# Tuning a minibinder against a Halosolutus universal stress protein

The target is a universal stress protein from Halosolutus, possibly just one domain of it.

Target sequence: MDTILVPVPGHDKWSKETAEVLADIETDPEVFLLYTFTDEDVSTTSDNLGQSPESVDLDELASRKSAVRMASRALETAGIETNVVGASGDEDRGDAILSTIDDVDADRAYIFSRKRSPVGKAVFGSAIQDVLFESPVPIVVVPLAAV

Starting binder sequence: SKEEIVIEAAEKLIEKIQEKLKEKGFKGLTIYPRPGNTEQALILIRLAIELFKDFLTKEDIQEQIDILKVAAEYDPEFNDVIAELEELKAQ

Predicted structure:
């Protein structure tokens, strides 16, 4: 059974499509869905919940994100074991991806690529470059159409 | 068709990228699914050029420009991508 990391795009459609691509080619994998928060996201969420930033359960918050749920549902429909990881990082999403690859002992990672991202093309562009050159495991790039 | 031309260009460029990754000892890159339209193919072309510009020759970049110019005869939206590639080649 292979362990696969899927950093989740910030959009429901892209998250679903990435999960569907994975389900089409992988045989009985274990999947970790990674959602990366900014420090501002954690601070805002903890204020809304009346909790300090250090007490926030990032895995639980990530599991509530619409995009994460869309990917999880696609994987569950395919009968694929799915776990959710929330990572608090600075702006460098690539470091979060590389760290999580090590943490879950992933065999490979799926990374979507698109011409433009509504949440920040520079973040995804920077992340894919760092991951491609520094990853200890193979990378599958999923070219997603813009919506 | 112009769509097939652009898709083939993206695939050819990806093959060059995969060769460069092997030469440098990196773990590898796979693209899946095969691009199904020009938008997906252009994403891959731009990504490959951006990531590997130091390893691609000016001739490699010019080859992509020449292919996209054929497509641009039918759809001028390709001219923006061509201009970006011309600027990149000049670096």
């Amino acid at each position: 059974m292979d362990t696969i990391l899927v950093p989740v795009p910030g959009h429901d459609k892209w998250s679903k499509e990435t999960a569907e691509v994975l389900a089409d080619i992988e045989t009985d994998p274990e999947v970790f869905l990674l959602y990366t928060f900014t420090d501002e996201d954690v601070s805002t969420t903890s204020d809304n919940l009346g909790q300090s930033p250090e007490s926030v359960d990032l895995d639980e918050l990530a599991s509530r994100k619409s995009a994460v749920r869309m990917a999880s549902r696609a994987l569950e429909t395919a009968g694929i074991e799915t776990n959710v990881v929330g990572a608090s990082g600075d702006e460098d999403r690539g470091d979060a991806i590389l760290s999580t690859i090590d943490d879950v002992d992933a065999d490979r990672a799926y990374i979507f690529s698109r011409k433009r991202s509504p949440v920040g093309k520079a973040v995804f562009g920077s992340a894919i470059q760092d991951v491609l050159f520094e990853s200890p495991v193979p990378i599958v790039v999923v070219p997603l159409a813009a919506v | 068709s112009k769509e097939e031309i652009v898709i083939e260009a993206a695939e050819k460029l990806i093959e060059k990228i995969q060769e460069k990754l092997k030469e440098k000892g990196f773990k590898g890159l796979t693209i899946y699914p095969r691009p199904g339209n020009t938008e997906q193919a252009l994403i891959l072309i731009r990504l490959a050029i951006e990531l590997f510009k130091d390893f691609l020759t000016k001739e490699d970049i010019q080859e992509q420009i020449d292919i996209l110019k054929v497509a641009a005869e039918y759809d001028p939206e390709f001219n923006d991508v061509i201009a970006e590639l011309e600027e990149l080649k000049a670096q």

All structures and binding effects described here are computed, not measured.

## 1. F52V

F52V is computed to be unfavorable against the starting design. F52, in the binder's second helix, rests against the target's F133, and with valine there the complex can no longer be modelled with confidence. The short side chain probably cannot replace the broad hydrophobic surface of the ring.

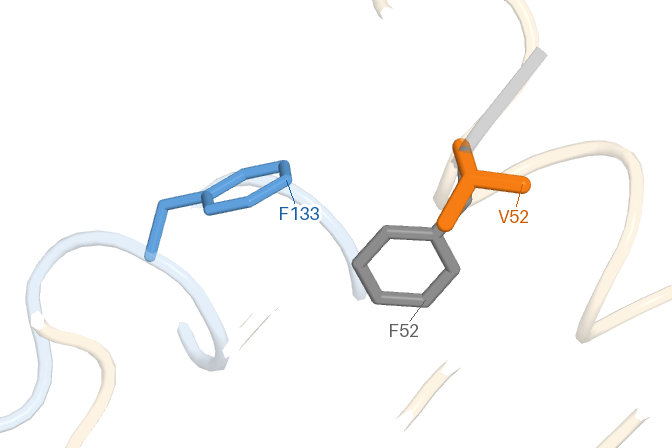
F52V beside target F133, with the old side chain in gray, the new one in orange and target residues in blue. Only one of the repeated predictions is pictured each time, with dashes for its possible hydrogen bonds; the description keeps to bonds found in a majority of the models.

## 2. K27L/I31R/I43V

K27L/I31R/I43V underperforms the starting design in silico. Originally, binder loop residue K27 lies against target P136 and V137, strand residue I31 against P143, and helix residue I43 against K115. The variant has no reliable placement. Putting a charged arginine at a nonpolar contact is a plausible cost, but the three effects cannot be separated.

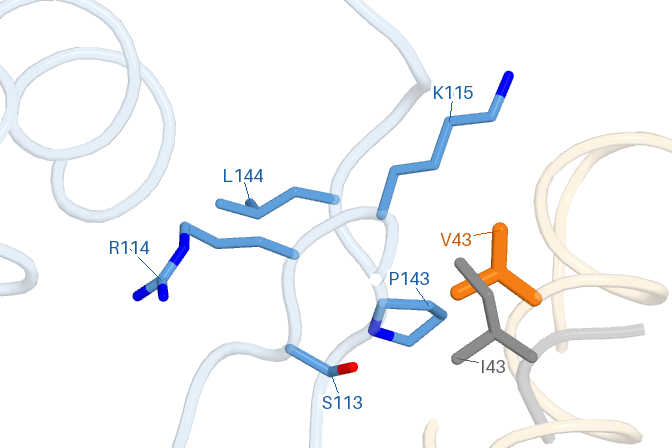
I43V with target S113, R114, K115, P143 and L144.

## 3. L29P/E39Q

L29P/E39Q comes out behind in the prediction. Binder L29 contacts target V141, and E39, in the second helix, contacts A145. After the mutations the binding geometry is uncertain.

Proline is the likelier culprit, though it is not tested alone. Its neighbors G28 and T30 make backbone hydrogen bonds to the target strand at I139 and V141, and proline, with its restricted backbone and missing amide hydrogen, tends to distort such pairing.

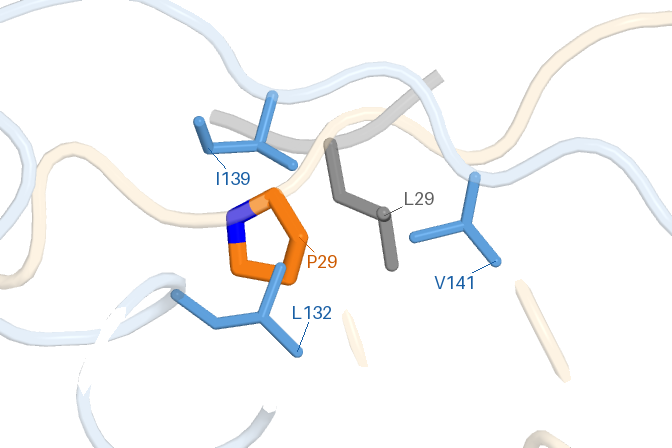
L29P with target L132, I139 and V141.

## 4. K27F/I31M/E39K

The prediction for K27F/I31M/E39K is unfavorable. The mutations put a ring where the binder meets target P136 and V137, a flexible side chain beside P143, and a reversed charge beside A145. No dependable complex emerges, so there are no new contacts to show which change matters.

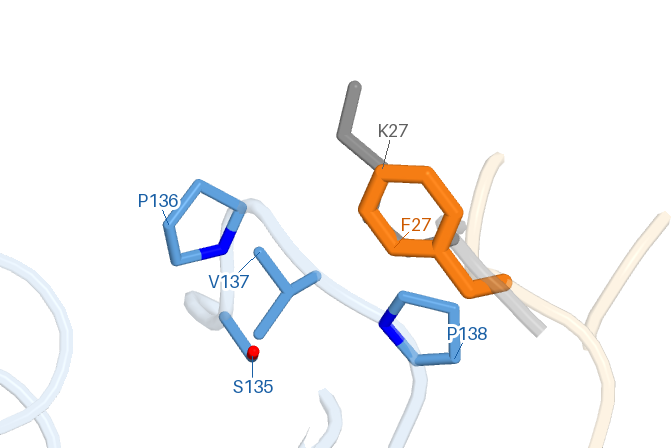
K27F with target S135, P136, V137 and P138.

## 5. I31G

I31G underperforms in silico and leaves the binder's placement in doubt. Glycine removes the side chain that meets target P143. It also favors strands much less than isoleucine does, so the penalty could come from lost packing, a looser binder strand, or both.

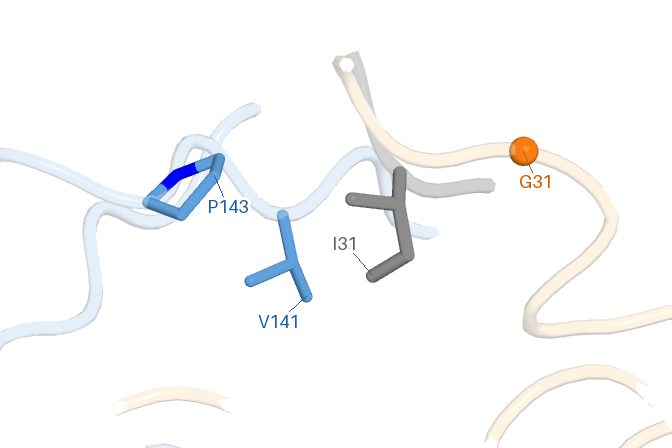
I31G near target V141 and P143, with the variant laid onto the earlier design's pose.

## 6. I43W

I43W comes out about level with the starting design. Binder I43 contacts target K115, and tryptophan keeps that contact while reaching F124 and P143. There is evidently room for a large ring in the model, but touching more of the target brings no clear predicted gain. The starting design stays.

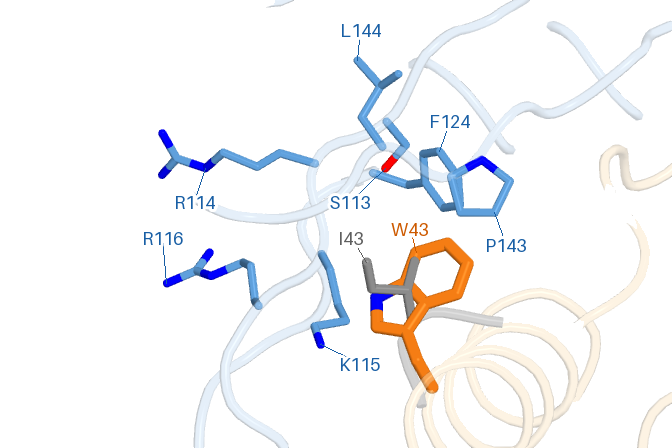
I43W with nearby target residues including K115, F124 and P143.

## 7. F26M

F26M is computed to be favorable, and it becomes the best design so far. In the loop before the binder's strand, F26 leans on target F133, whereas methionine settles against L132. Binder I43 also picks up target A145. The benefit may lie in relieving an awkward fit of the rigid ring, rather than in anything special about methionine.

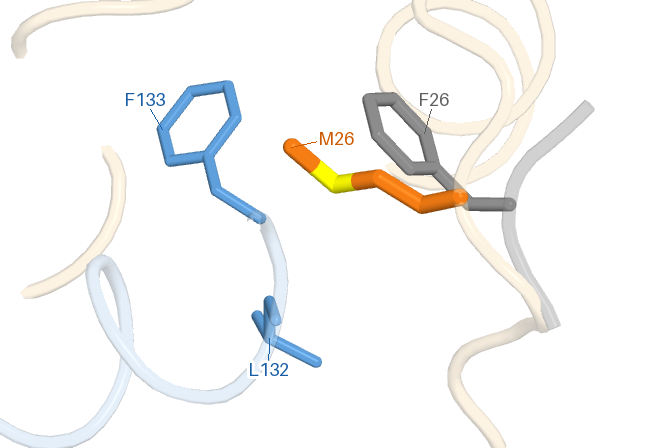
F26M with target L132 and F133.

## 8. L51I/D54E/L88W

Relative to the F26M design, L51I/D54E/L88W is computed to be roughly neutral and is not kept. In the binder's second helix, L51 contacts target I128 and makes a backbone hydrogen bond to Q129. Isoleucine preserves both and adds packing against Q129. Loop position 54 only grazes Q129 with either acid, and position 88, in the fourth helix, makes no lasting target contact before or after.

Elsewhere, binder E39 gains A145 and I43 gains S113 and P143, while I31 loses P143. Binder R46 is also no longer close to the like-charged K115. These changes may simply offset one another.

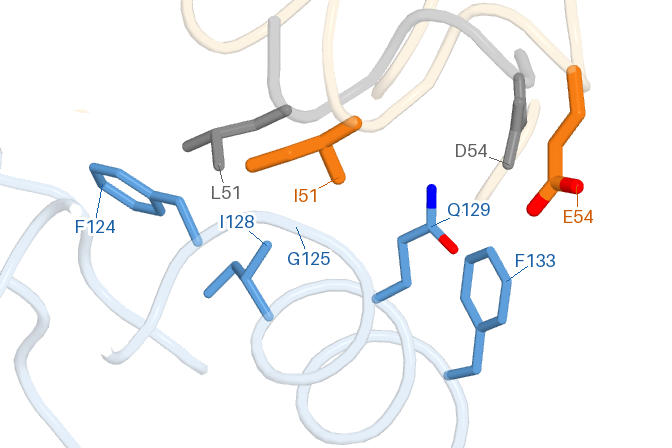
L51I and D54E with target F124, G125, I128, Q129 and F133.

## 9. E50K/Q91I

E50K/Q91I falls far behind the F26M design in the prediction. Binder E50, in the second helix, lies against target K121, which the terminal Q91 just brushes. The variant cannot be placed with confidence. Swapping an acid for lysine next to a target lysine suggests charge repulsion, although Q91I may contribute too.

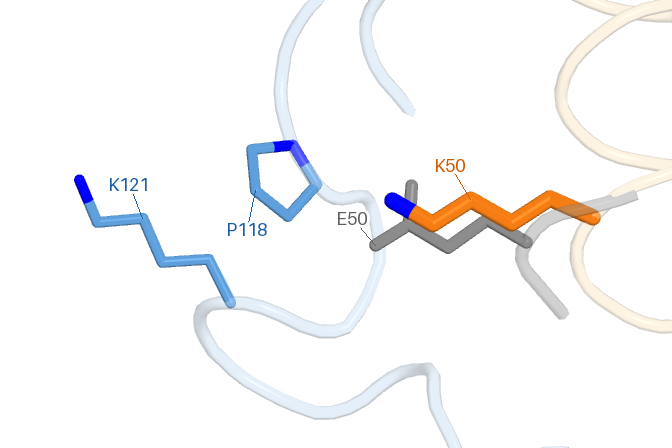
E50K with target P118 and K121.

## 10. K24E/T30V/I43Q

K24E/T30V/I43Q is computed to be strongly unfavorable, and its binding geometry is unresolved. In the best design so far, binder K24 in the first helix contacts target F133, and I43 contacts A145. T30 lies against V140 and pairs through its backbone with I139 and V141.

Valine could in principle keep that pairing. Glutamate offers F133 a shorter hydrocarbon stretch than lysine does, and glutamine makes a nonpolar contact more polar, but no single mutation can be blamed.

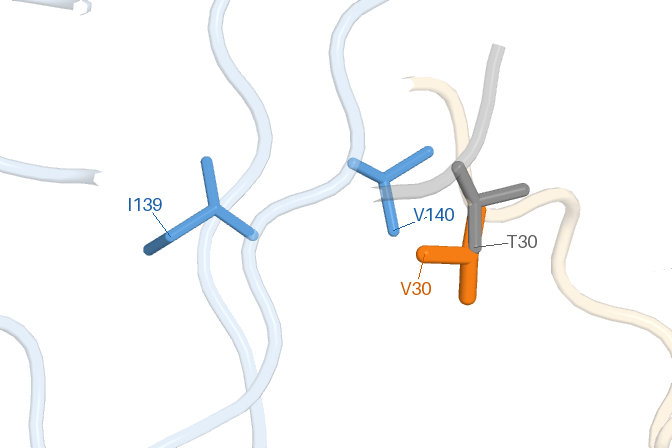
T30V with target I139 and V140.

## 11. M26G/E50Y/L51V

M26G/E50Y/L51V outperforms the F26M design in silico, and all three mutations are carried forward. Glycine gives up the contact that binder M26 has with target L132. Position 50 trades K121 for F124, ring against ring. V51 only skims Q129 and L132, where leucine has I128 packing and a backbone hydrogen bond to Q129. Binder E39 gains A145 as I43 loses it, and R46 is no longer near K115.

The new aromatic contact or the reduced repulsion could help, but with so much packing lost, the contacts do not clearly explain the gain. Position 26, at least, appears not to need a side chain.

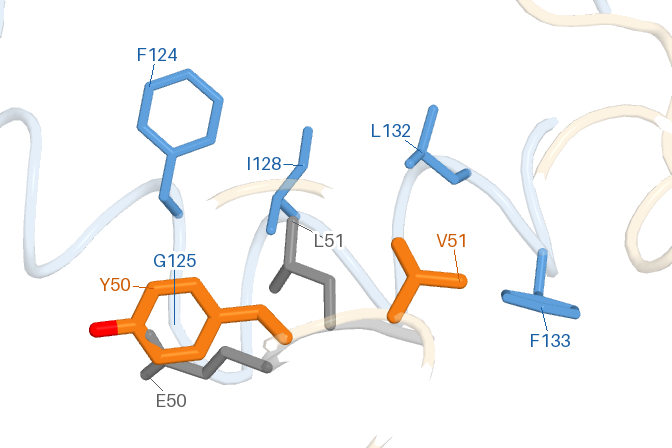
L51V and E50Y with target F124, G125, I128, L132 and F133, with the old binder laid onto the new pose.

## 12. P33K

Against the new best design so far, P33K is computed to be unfavorable. Binder P33, just past the strand, lightly touches target V142 and P143, while lysine finds no stable partner. Binder R46 gains a hydrogen bond to the K115 backbone, but I31 loses P143. Proline may matter mainly because its rigidity holds the end of the strand in place.

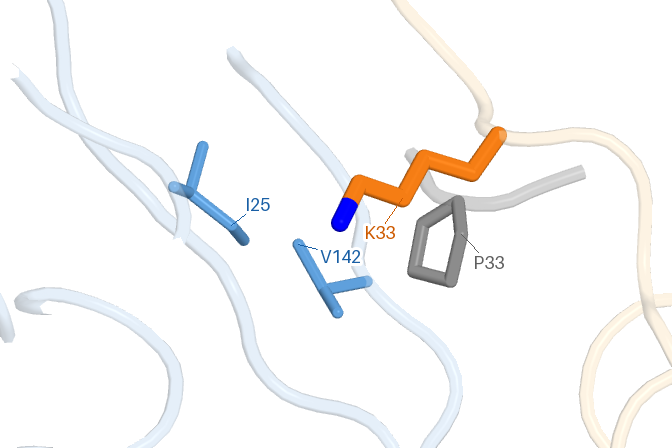
P33K with target I25 and V142.

## 13. K27W

K27W comes out behind in the prediction. Binder K27 stretches along target P136, V137 and P138, and tryptophan keeps only the latter two. The backbone hydrogen bond from binder G28 to I139 disappears, as does the contact of I31 with P143.

The bulky ring seems to disturb the strand pairing next door. Leucine and phenylalanine at position 27 also appear in losing variants, though alongside other mutations.

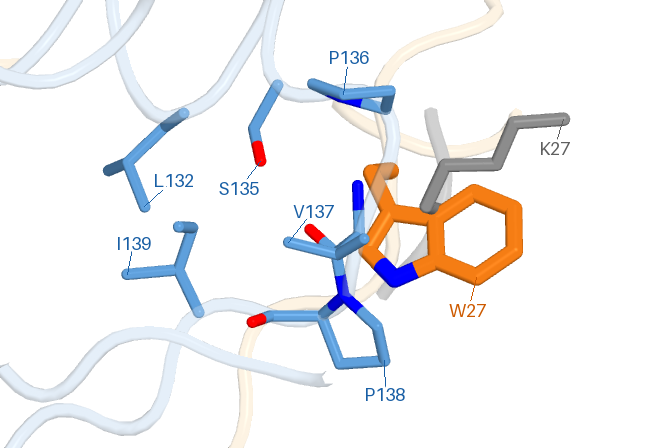
K27W with target L132 and S135 through I139.

## 14. Y50D

Y50D outperforms the best design so far in silico and replaces it. Binder Y50 sits against target F124, whereas aspartate makes only glancing contact with F124, G125, I128 and Q129. The gains appear elsewhere: binder V51 now settles against L132, K20 against F133, and E39 against A146.

A smaller residue may let the binder seat better. The aromatic contact is clearly dispensable in the model, and the preference for an acid here is consistent with the poor result of the E50K variant.

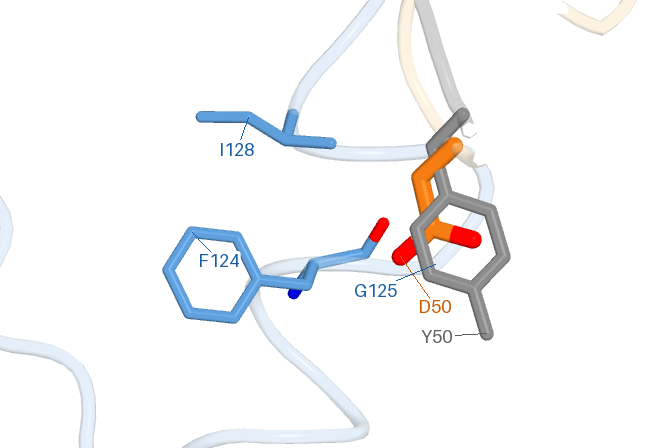
Y50D with target F124, G125 and I128.

## 15. P33E

P33E underperforms the Y50D design in silico. Glutamate loses the light touch of binder P33 on target V142 and P143. Binder I31 again loses P143, and K27 loses P138. Since opposite charges at position 33 give similar results, the loss of proline is a better explanation than electrostatics.

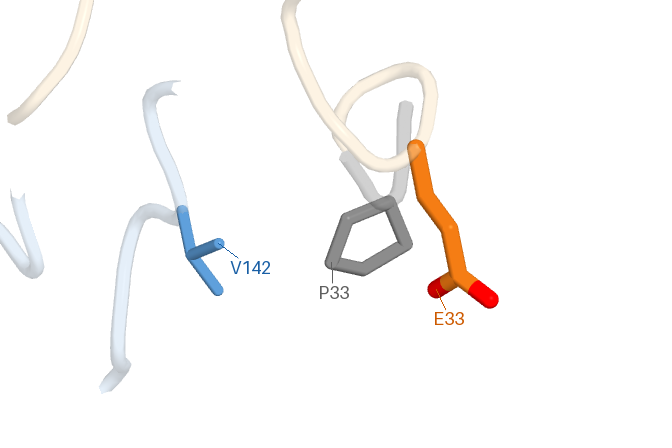
P33E with target V142.

## 16. V51L/F55H

V51L/F55H comes out far ahead of the Y50D design in the prediction, and both mutations are kept. Binder V51 by now contacts target I128, L132 and F133. The restored leucine holds I128, L132 and the backbone hydrogen bond to Q129, but lets go of F133. In the following loop, F55 contacts Q129 and F133, while histidine contacts only F133.

The binder also repositions. Its T30 gains V140, Y32 gains V142 and P33 gains A146, while K20 loses F133, K27 loses P138 and I31 loses V141. The longer leucine and smaller, more polar ring may together allow a better fit along the strand, but neither is tested alone.

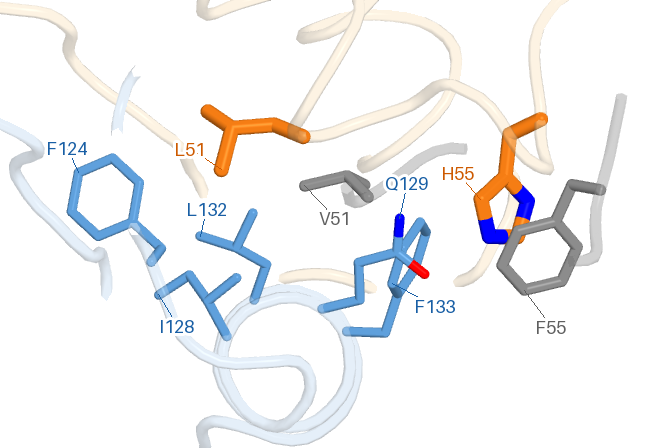
V51L and F55H with target F124, I128, Q129, L132 and F133.

## 17. L21F/G28A

Compared with the V51L/F55H design, L21F/G28A is computed to be highly unfavorable. In the binder's first helix, phenylalanine contacts target L132 and F133 just as L21 does. A28 keeps the backbone hydrogen bond to I139 and adds contact with P138.

The losses are further along the binder, where L29 leaves V141, Y32 leaves V142 and P33 leaves A146. Extra bulk at either mutated site could be nudging the strand out of its seat.

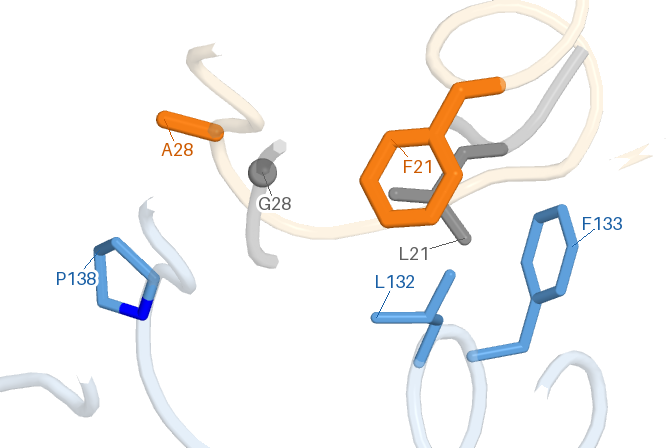
L21F and G28A with target L132, F133 and P138.

## What this target wants from a binder

The overall best is variant 16, which carries F26G/E50D/F55H relative to the start. It comes out far ahead of the starting design in the prediction, with a confidently modelled interface.

Final binder sequence: SKEEIVIEAAEKLIEKIQEKLKEKGGKGLTIYPRPGNTEQALILIRLAIDLFKDHLTKEDIQEQIDILKVAAEYDPEFNDVIAELEELKAQ

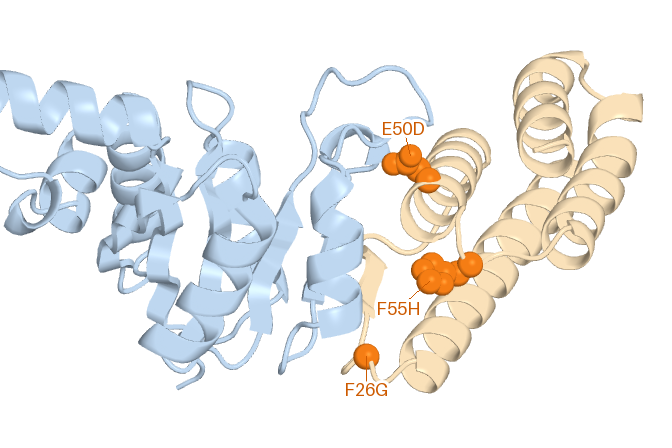
The final complex, with the target in pale blue, the binder in pale orange and side chains that differ from the start as orange spheres.

The predictions favor a binder strand that pairs with target I139 and V141 through the backbones of G28, T30 and Y32. Binder L29 and T30 cover V141 and V140, while Y32 contacts V21, I25 and V142 and hydrogen-bonds to D24. Around that pairing, the preferred residues are a slender lysine at 27, a strand-friendly isoleucine at 31 and proline at 33.

The target's I128, L132 and F133 call for mostly hydrophobic partners: binder L21, L51 and the ring of F52, joined by K24 and H55. The second helix also lays I43, L44 and L47 over target P143, with L47 reaching F124, R46 meeting V119, and Q40 hydrogen-bonding to the A146 backbone. Position 43 tolerates tryptophan without predicted benefit, and the best designs have small residues at 26 and 50, glycine and aspartate.

The predictions argue against valine at 52, glycine at 31, tryptophan at 27 and a charged replacement for P33. Less certainly, because these come from combined mutations, they disfavor proline at 29, lysine at 50 and added bulk at 21 and 28. Overall, they favor side chains that leave the strand well seated over those that merely touch more of the target.